# Designing a minibinder for a terminase small subunit

The target is the terminase small subunit of an unclassified Methylobacterium.

Target sequence: MIETVNRKQVASHYGISLPTVDAWVRKGCPFVTRGSKGVEWEFDLAAVQDWAARFWARPTQVVTRTGLKSFSTTERAEVVKAFGHVARHIGTWAADMAVKAGGSIEIAYALNQMLCIRFADEAEAYLATRGVAEVDLVEMFCRREDEPDWQSAALEAGSTFDEDACEKFVAGIDWLKPSPEVLEVQAARLRERERTTILKDASHGR

Starting binder: GLDLMEVRRLIFKGDFKKAIRLLNEGHRKGELSDDEFDNLIFKVIYMMVDNDIPPDEAKKIIEEIIKEYRR

This is the structural model for those sequences.
């Protein structure tokens, strides 16, 4: 007989944040029922345990990039520490800024959680360019103990903290896919940089 | 055998020496490949440095524990 647990229970069992559970699912953590509107996530802890142990022990491949010097062990550890320092603060800063700007507690909650994940993904991508591929930084960066005191934050915003409402808000948005507007701004900036570079090269050719 | 999720718990609690001993014992018993062991040692180093242990000191601690293993 399989006894299932929900997403919060997985997080509590392993002492991890909810964003870390989401990252595990993205990376292949097995589930019984995928969560959606009105449907709670269901996990088999035995299956999660087996997957998590294999995933956590997975060898990290070192990829040497042409023209870039690979980080030493010391350099890697210092860079990871520096990223971790920023990661622990960036989510709290975003949440604080959202509340001060008149945003809802749900927006502050979402920014706090999702920016840690996006920052961890960017740190992993950077380390890959320096020969350290497949590094899992979400666990290090998106820690439960670094989360804001949501009860106090909600009170300052004139509301109450309803974690289920916050989680439902987060689940309703595809945070990892940039909006079309952001993509167009990025494309426009790239075109402008290309134009400027062409003009500078022509100037120096004299 | 080697309980990797217990090792993970120890690392995140800051009990690095016990974690390293369990990893070293598991590696010597063939429960971890060389690559798996190296990766897990990198995770320990990252967490030690994140807890303000200088990198050179972290490496010395790990080396001393590996050398102290008795059969």
């Amino acid at each position: 007989m399989i006894e299932t647990v929900n997403r919060k229970q997985v997080a509590s069992h392993y002492g991890i944040s909810l964003p870390t559970v989401d990252a595990w699912v993205r990376k292949g953590c097995p589930f019984v029922t995928r969560g959606s509107k009105g449907v709670e996530w269901e996990f088999d802890l035995a299956a999660v345990q087996d997957w998590a142990a294999r995933f956590w022990a997975r060898p990290t491949q070192v990829v040497t990039r042409t023209g870039l010097k690979s980080f030493s062990t010391t350099e890697r550890a210092e860079v990871v520490k520096a990223f971790g320092h920023v990661a622990r603060h960036i989510g709290t800063w975003a949440a604080d800024m959202a509340v001060k700007a008149g945003g809802s507690i749900e927006i502050a909650y979402a920014l706090n959680q999702m920016l840690c994940i996006r920052f961890a993904d960017e740190a992993e991508a950077y380390l890959a360019t320096r020969g350290v591929a497949e590094v899992d930084l979400v666990e290090m960066f998106c820690r439960r103990e670094d989360e804001p005191d949501w009860q106090s934050a909600a009170l300052e915003a004139g509301s109450t903290f309803d974690e289920d409402a916050c989680e439902k808000f987060v689940a309703g948005i595809d945070w990892l896919k940039p909006s079309p507007e952001v993509l167009e701004v990025q494309a426009a900036r790239l075109r402008e940089r290309e134009r400027t570079t062409i003009l500078k090269d022509a100037s120096h050719g004299r | 055998g080697l309980d990797l999720m217990e090792v993970r718990r120890l690392i995140f609690k800051g009990d690095f020496k016990k974690a390293i001993r369990l990893l070293n014992e598991g590696h010597r018993k063939g429960e971890l490949s060389d690559d798996e062991f190296d990766n897990l040692i990198f995770k320990v180093i990252y967490m030690m440095v994140d807890n303000d242990i200088p990198p050179d000191e972290a490496k010395k601690i790990i080396e001393e524990i590996i050398k102290e293993y008795r059969r």

All structures and binding outcomes here are computed predictions, not measurements.

## Helix 1 and the start of helix 3

Round 1. Is the binder variant Arg8Gly worth making if you want tighter binding?

Result: No, it is predicted to bind far worse than the starting design, which remains our reference (the best design so far). From helix 1, Arg8 hydrogen-bonds to the backbone of the target's Tyr14, rests against its Trp56 and forms a salt bridge with its Glu139. Glycine can do none of this and tends to weaken helices. The variant has no reliable bound pose.

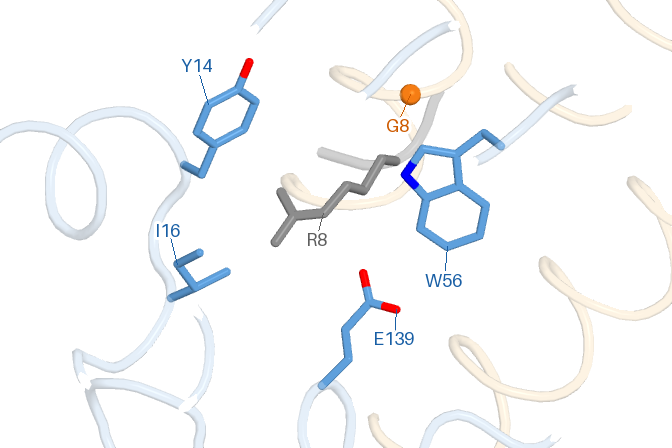
Arg8Gly near the target's Tyr14, Ile16, Trp56 and Glu139, with the old side chain gray, the new one orange and target residues blue. These views use one predicted model apiece and draw its polar contacts as dashes; the text counts only contacts that most of the models share.

Round 2. Does Asp38Glu impair binding?

Result: No, it improves predicted binding and joins the reference. Neither acid makes lasting contact with the target from this helix 3 position, so contacts do not explain the gain. Glutamate suits helices better than aspartate does, and may steady the binder.

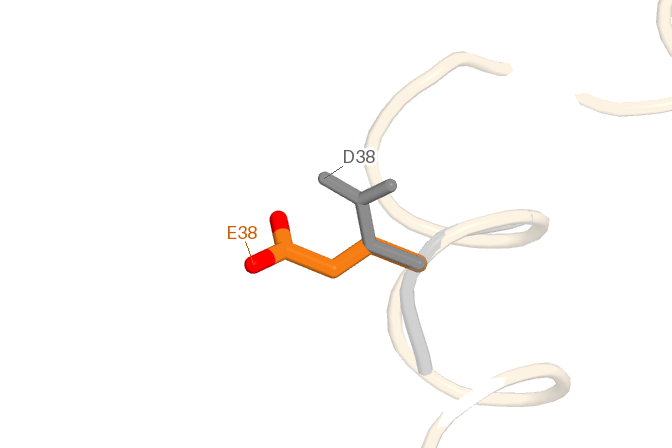
Asp38Glu, with no target residue near enough to draw.

## The end of helix 3 and its loop

Round 3. Would you call Val49Pro beneficial, detrimental or neutral?

Result: Strongly detrimental, by prediction. The binder's Val49 packs against the target's Ala77 and Lys81, with a backbone hydrogen bond to that lysine. With proline, no convincing complex emerges. Proline lacks the amide hydrogen that a helix relies on, so it probably distorts this end of helix 3.

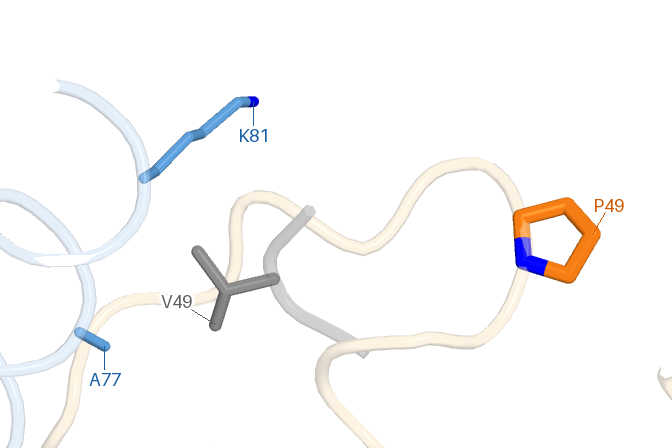
Val49Pro laid onto the reference pose, beside the target's Ala77 and Lys81.

Round 4. Is Asp52Thr favourable or unfavourable?

Result: Unfavourable, with a large predicted loss. Asp52, in the loop after helix 3, forms a salt bridge with the target's Lys81. Neutral threonine keeps no stable contact, which suggests that the charge pair matters.

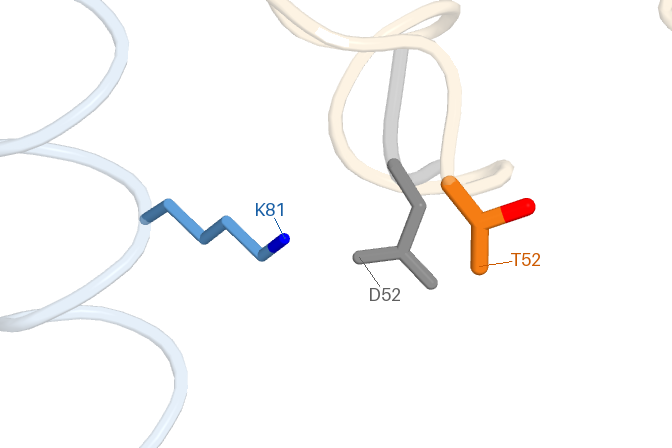
Asp52Thr beside the target's Lys81.

## The contact faces of the helices

Round 5. Is Arg8Glu worth synthesizing?

Result: No, expect much weaker binding. The reference's Arg8 lies against the target's Trp56 and pairs with its Glu139. Glutamate would put one negative charge near another, and the model finds no dependable pose. Since glycine also fares badly, losing arginine's contacts may be enough to explain both outcomes, even without repulsion.

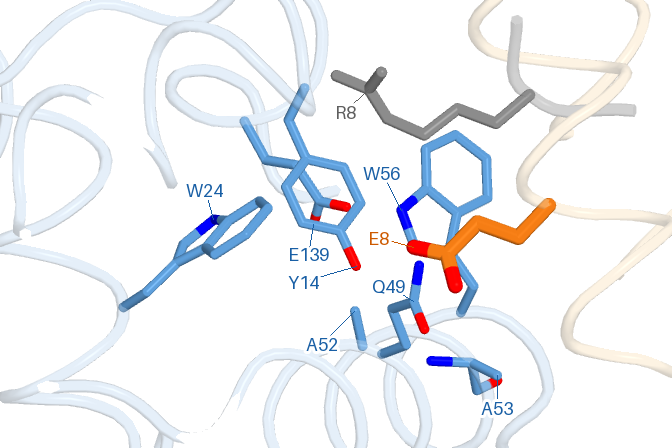
Arg8Glu with the target's Tyr14, Trp24, Gln49, Ala52, Ala53, Trp56 and Glu139.

Round 6. Does Tyr46Phe weaken binding?

Result: Yes, predicted binding is severely impaired. Tyr46, on helix 3, packs against the target's Arg76, Ala77, Val80, Val135 and Met140. Phenylalanine keeps the nonpolar partners but loses Arg76. Only a hydroxyl distinguishes the side chains, so that polar tip appears important, although the contact shift seems small for such a loss.

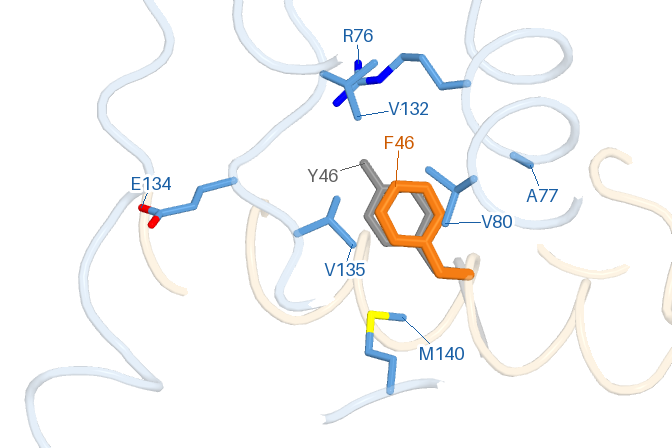
Tyr46Phe among the target's Arg76, Ala77, Val80, Val132, Glu134, Val135 and Met140.

Round 7. Which label fits Met5Leu: beneficial, detrimental or neutral?

Result: Detrimental, according to the prediction. Met5, on helix 1, touches the target's Tyr14 and Ala52. Leucine touches these and also Gln49 and Ala53, so the contacts alone do not account for the decline. Slender, flexible methionine may fit this surface more comfortably than a branched chain.

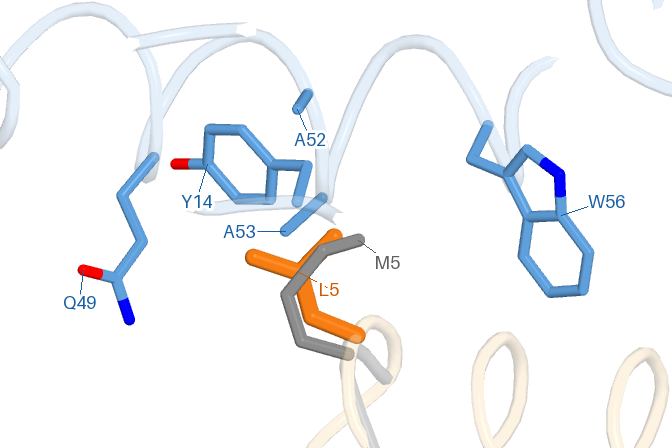
Met5Leu against the target's Tyr14, Gln49, Ala52, Ala53 and Trp56.

Round 8. Does Leu40Lys count as favourable or unfavourable?

Result: Highly unfavourable for modelled binding. Leu40, on helix 3, covers the target's Trp56 and Ala57, and the lysine variant has no trustworthy pose. Burying a charge against these nonpolar residues is probably costly. The reference still carries only Asp38Glu.

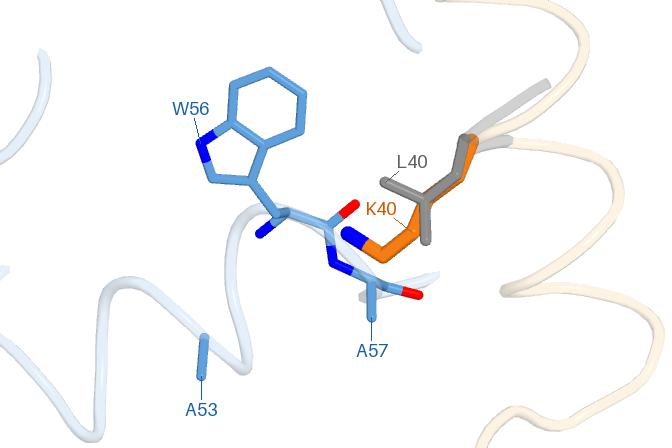
Leu40Lys laid onto the reference pose, near the target's Ala53, Trp56 and Ala57.

Round 9. Is Leu4Ile + Asn24Ala + Met47Tyr + Pro55Ala worth making?

Result: Yes, likely so: predicted binding improves, and all four changes enter the reference. On helix 1, Ile4 keeps leucine's packing against the target's Ala53 and Ala57. Position 24, on helix 2, has no persistent target contact before or after. On helix 3, Tyr47 retains methionine's contact with the target's Met140 and also reaches Trp56. On helix 4, Ala55 keeps proline's contact with the target's Thr74 but gives up Ala77.

Elsewhere, the binder's Lys43 gains a hydrogen bond to the backbone of the target's Trp56. The binder also loses Arg8's packing against Glu139, Phe12's against Met140, and Val49's backbone hydrogen bond to Lys81. Wider aromatic packing or steadier helices could help, but no single change can take the credit.

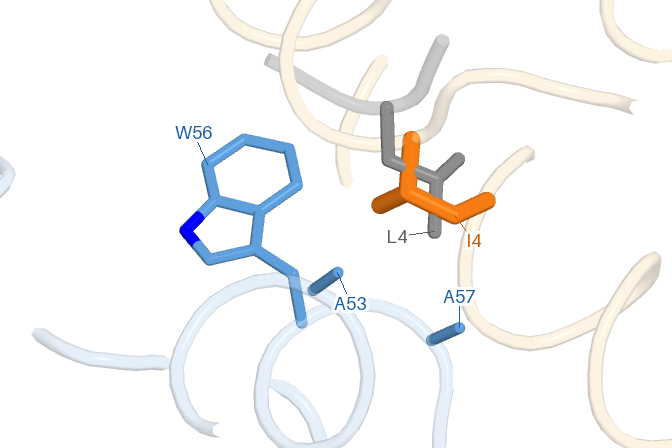
Leu4Ile beside the target's Ala53, Trp56 and Ala57.

## Around the target's Trp56 and Pro59

Round 10. Does Glu36Gly impair binding?

Result: Yes, the variant is predicted to bind less well. Glu36, early in helix 3, leans on the target's Pro59. Glycine loses this contact, and the neighbouring binder residue Asp35 loses it too. Lost packing and a looser helix are both plausible causes.

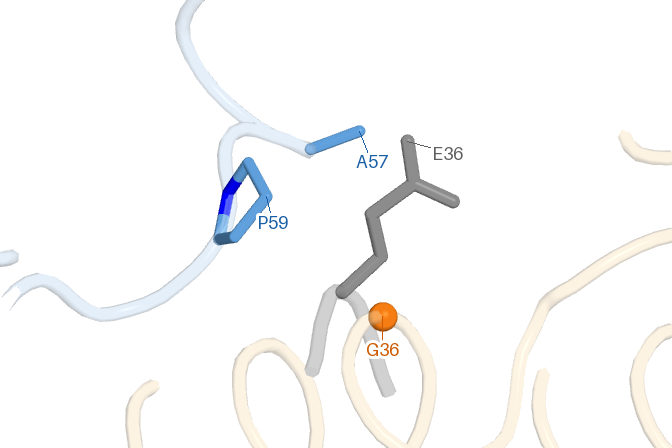
Glu36Gly near the target's Ala57 and Pro59.

Round 11. Is Met5Ser beneficial, detrimental or neutral?

Result: Detrimental to computed binding. In the current reference, Met5 spans the target's Tyr14, Gln49, Ala52 and Ala53. Small, polar serine only grazes Tyr14, and the binder's Phe12 loses contact with the target's Trp56. Taken with the leucine result, this suggests that the site needs both methionine's reach and its shape.

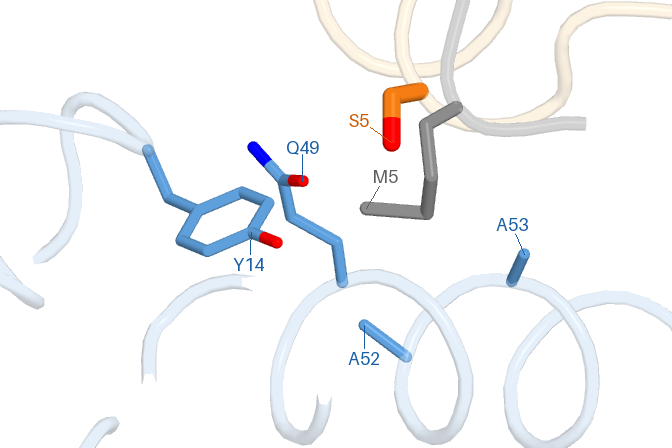
Met5Ser with the target's Tyr14, Gln49, Ala52 and Ala53.

Round 12. Is Ile4Trp + Arg8Met + Phe42Tyr + Tyr47Phe favourable or unfavourable?

Result: Very unfavourable in the prediction, with no credible bound pose. In the reference, Ile4 sits on the target's Ala53 and Ala57, where tryptophan may be too bulky. Arg8 engages the target's Tyr14, Trp56 and Glu139, and methionine cannot reproduce its polar bonds. On helix 3, Phe42 packs against the target's Thr73, Arg76 and Glu134, and Tyr47 against its Trp56 and Met140; the first ring gains a hydroxyl and the second loses one. Earlier rounds make Arg8Met a suspect, but the effects cannot be separated.

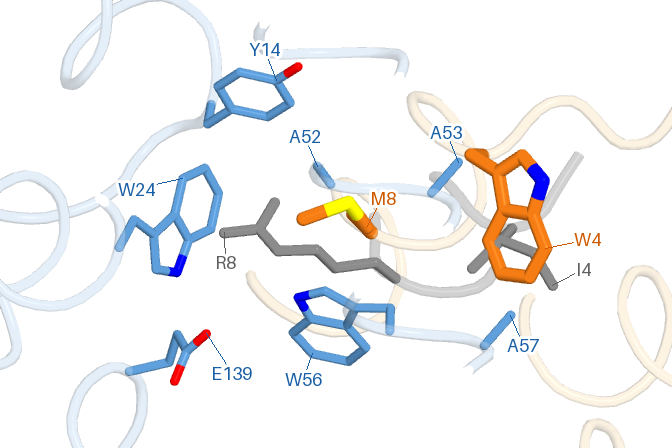
Arg8Met and Ile4Trp with the target's Tyr14, Trp24, Ala52, Ala53, Trp56, Ala57 and Glu139.

Round 13. Would Ile11Thr be worth synthesizing?

Result: No, it is expected to bind worse. Both side chains touch the target's Trp56 from helix 1, but with threonine the binder's Phe12 and Tyr47 no longer do. The larger, fully nonpolar isoleucine probably helps hold this cluster together.

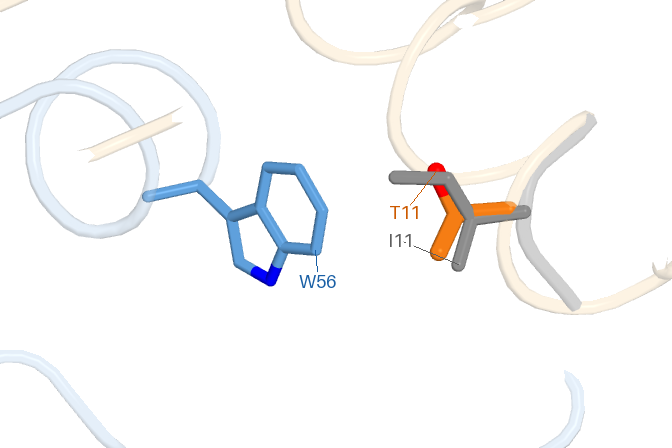
Ile11Thr against the target's Trp56.

Round 14. Does Ser33Thr harm binding?

Result: No, predicted binding stays about the same, and the reference keeps serine. Neither residue holds a contact with the target from this loop before helix 3, and their similar hydroxyl side chains can probably serve the same role.

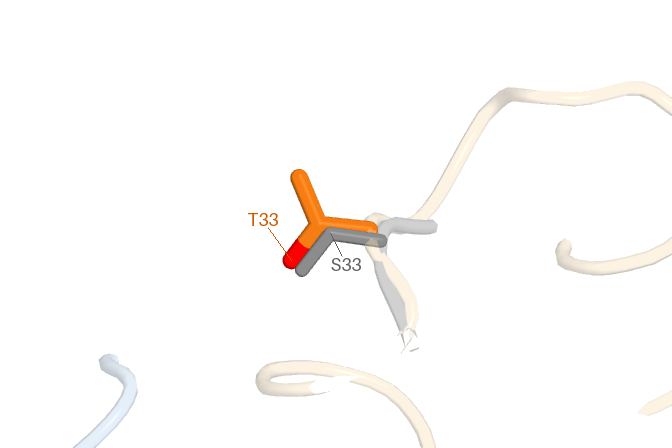
Ser33Thr, with no target residue close enough to show.

Round 15. How would you label Glu36Val: beneficial, detrimental or neutral?

Result: Beneficial for predicted binding, so it becomes the reference. Valine keeps glutamate's contact with the target's Pro59 and adds Ala57. Next door, the binder's Asp35 gains hydrogen bonds to the target's Thr60, including its backbone. Meanwhile the binder's Lys43 loses its hydrogen bond to the target's Trp56, and Tyr47 its packing there. Given the glycine result, position 36 seems to need a side chain to pack with, and a compact nonpolar one appears to suit alanine and proline better than an acid does.

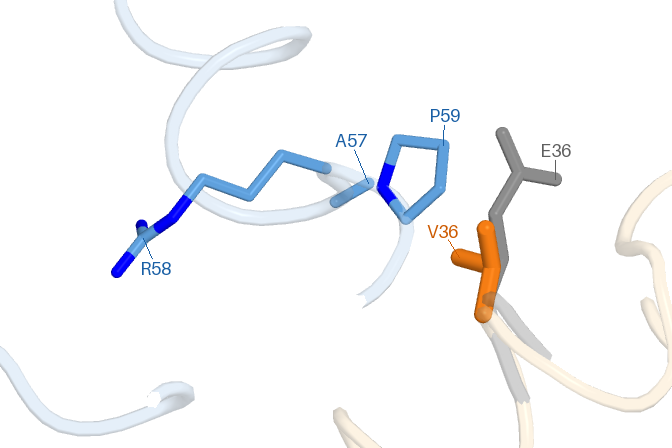
Glu36Val beside the target's Ala57, Arg58 and Pro59.

## The whole interface

The best design carries Leu4Ile + Asn24Ala + Glu36Val + Asp38Glu + Met47Tyr + Pro55Ala. It is predicted to bind far better than the starting design, with a confidently modelled interface.

Final binder: GLDIMEVRRLIFKGDFKKAIRLLAEGHRKGELSDDVFENLIFKVIYYMVDNDIPADEAKKIIEEIIKEYRR

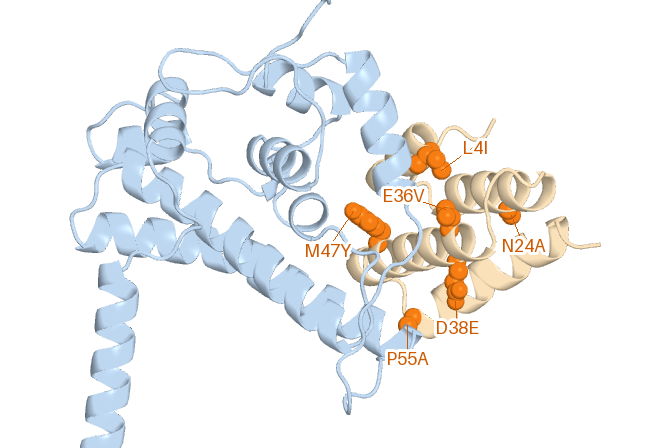
The final complex, with the target pale blue, the binder pale orange and side chains that differ from the start as orange spheres.

What does this target want? The predictions favor nonpolar cover for its Trp56 and the neighbouring alanines, supplied by the binder's Ile4, Ile11, Phe12 and Leu40, with flexible Met5 against the target's Tyr14 and compact Val36 against its Pro59. On the target's Arg76, Ala77 and Val80 they favor tyrosine at binder position 46, which in the final model also hydrogen-bonds to the target's Glu134.

They also favor matched charges: binder Arg8 for the target's Glu139, and binder Asp52 for its Lys81. The final model pairs the binder's Lys43 and Asp50 with the target's Asp136 and Arg88 as well, though no round tests those positions. Away from the contacts, helix-friendly Glu38 is preferred to aspartate.

The predictions argue against replacing Arg8, Tyr46 or Asp52, putting a charge at binder position 40, shrinking positions 5 or 11 to polar residues, and placing glycine or proline within the contacting stretch of helix 3.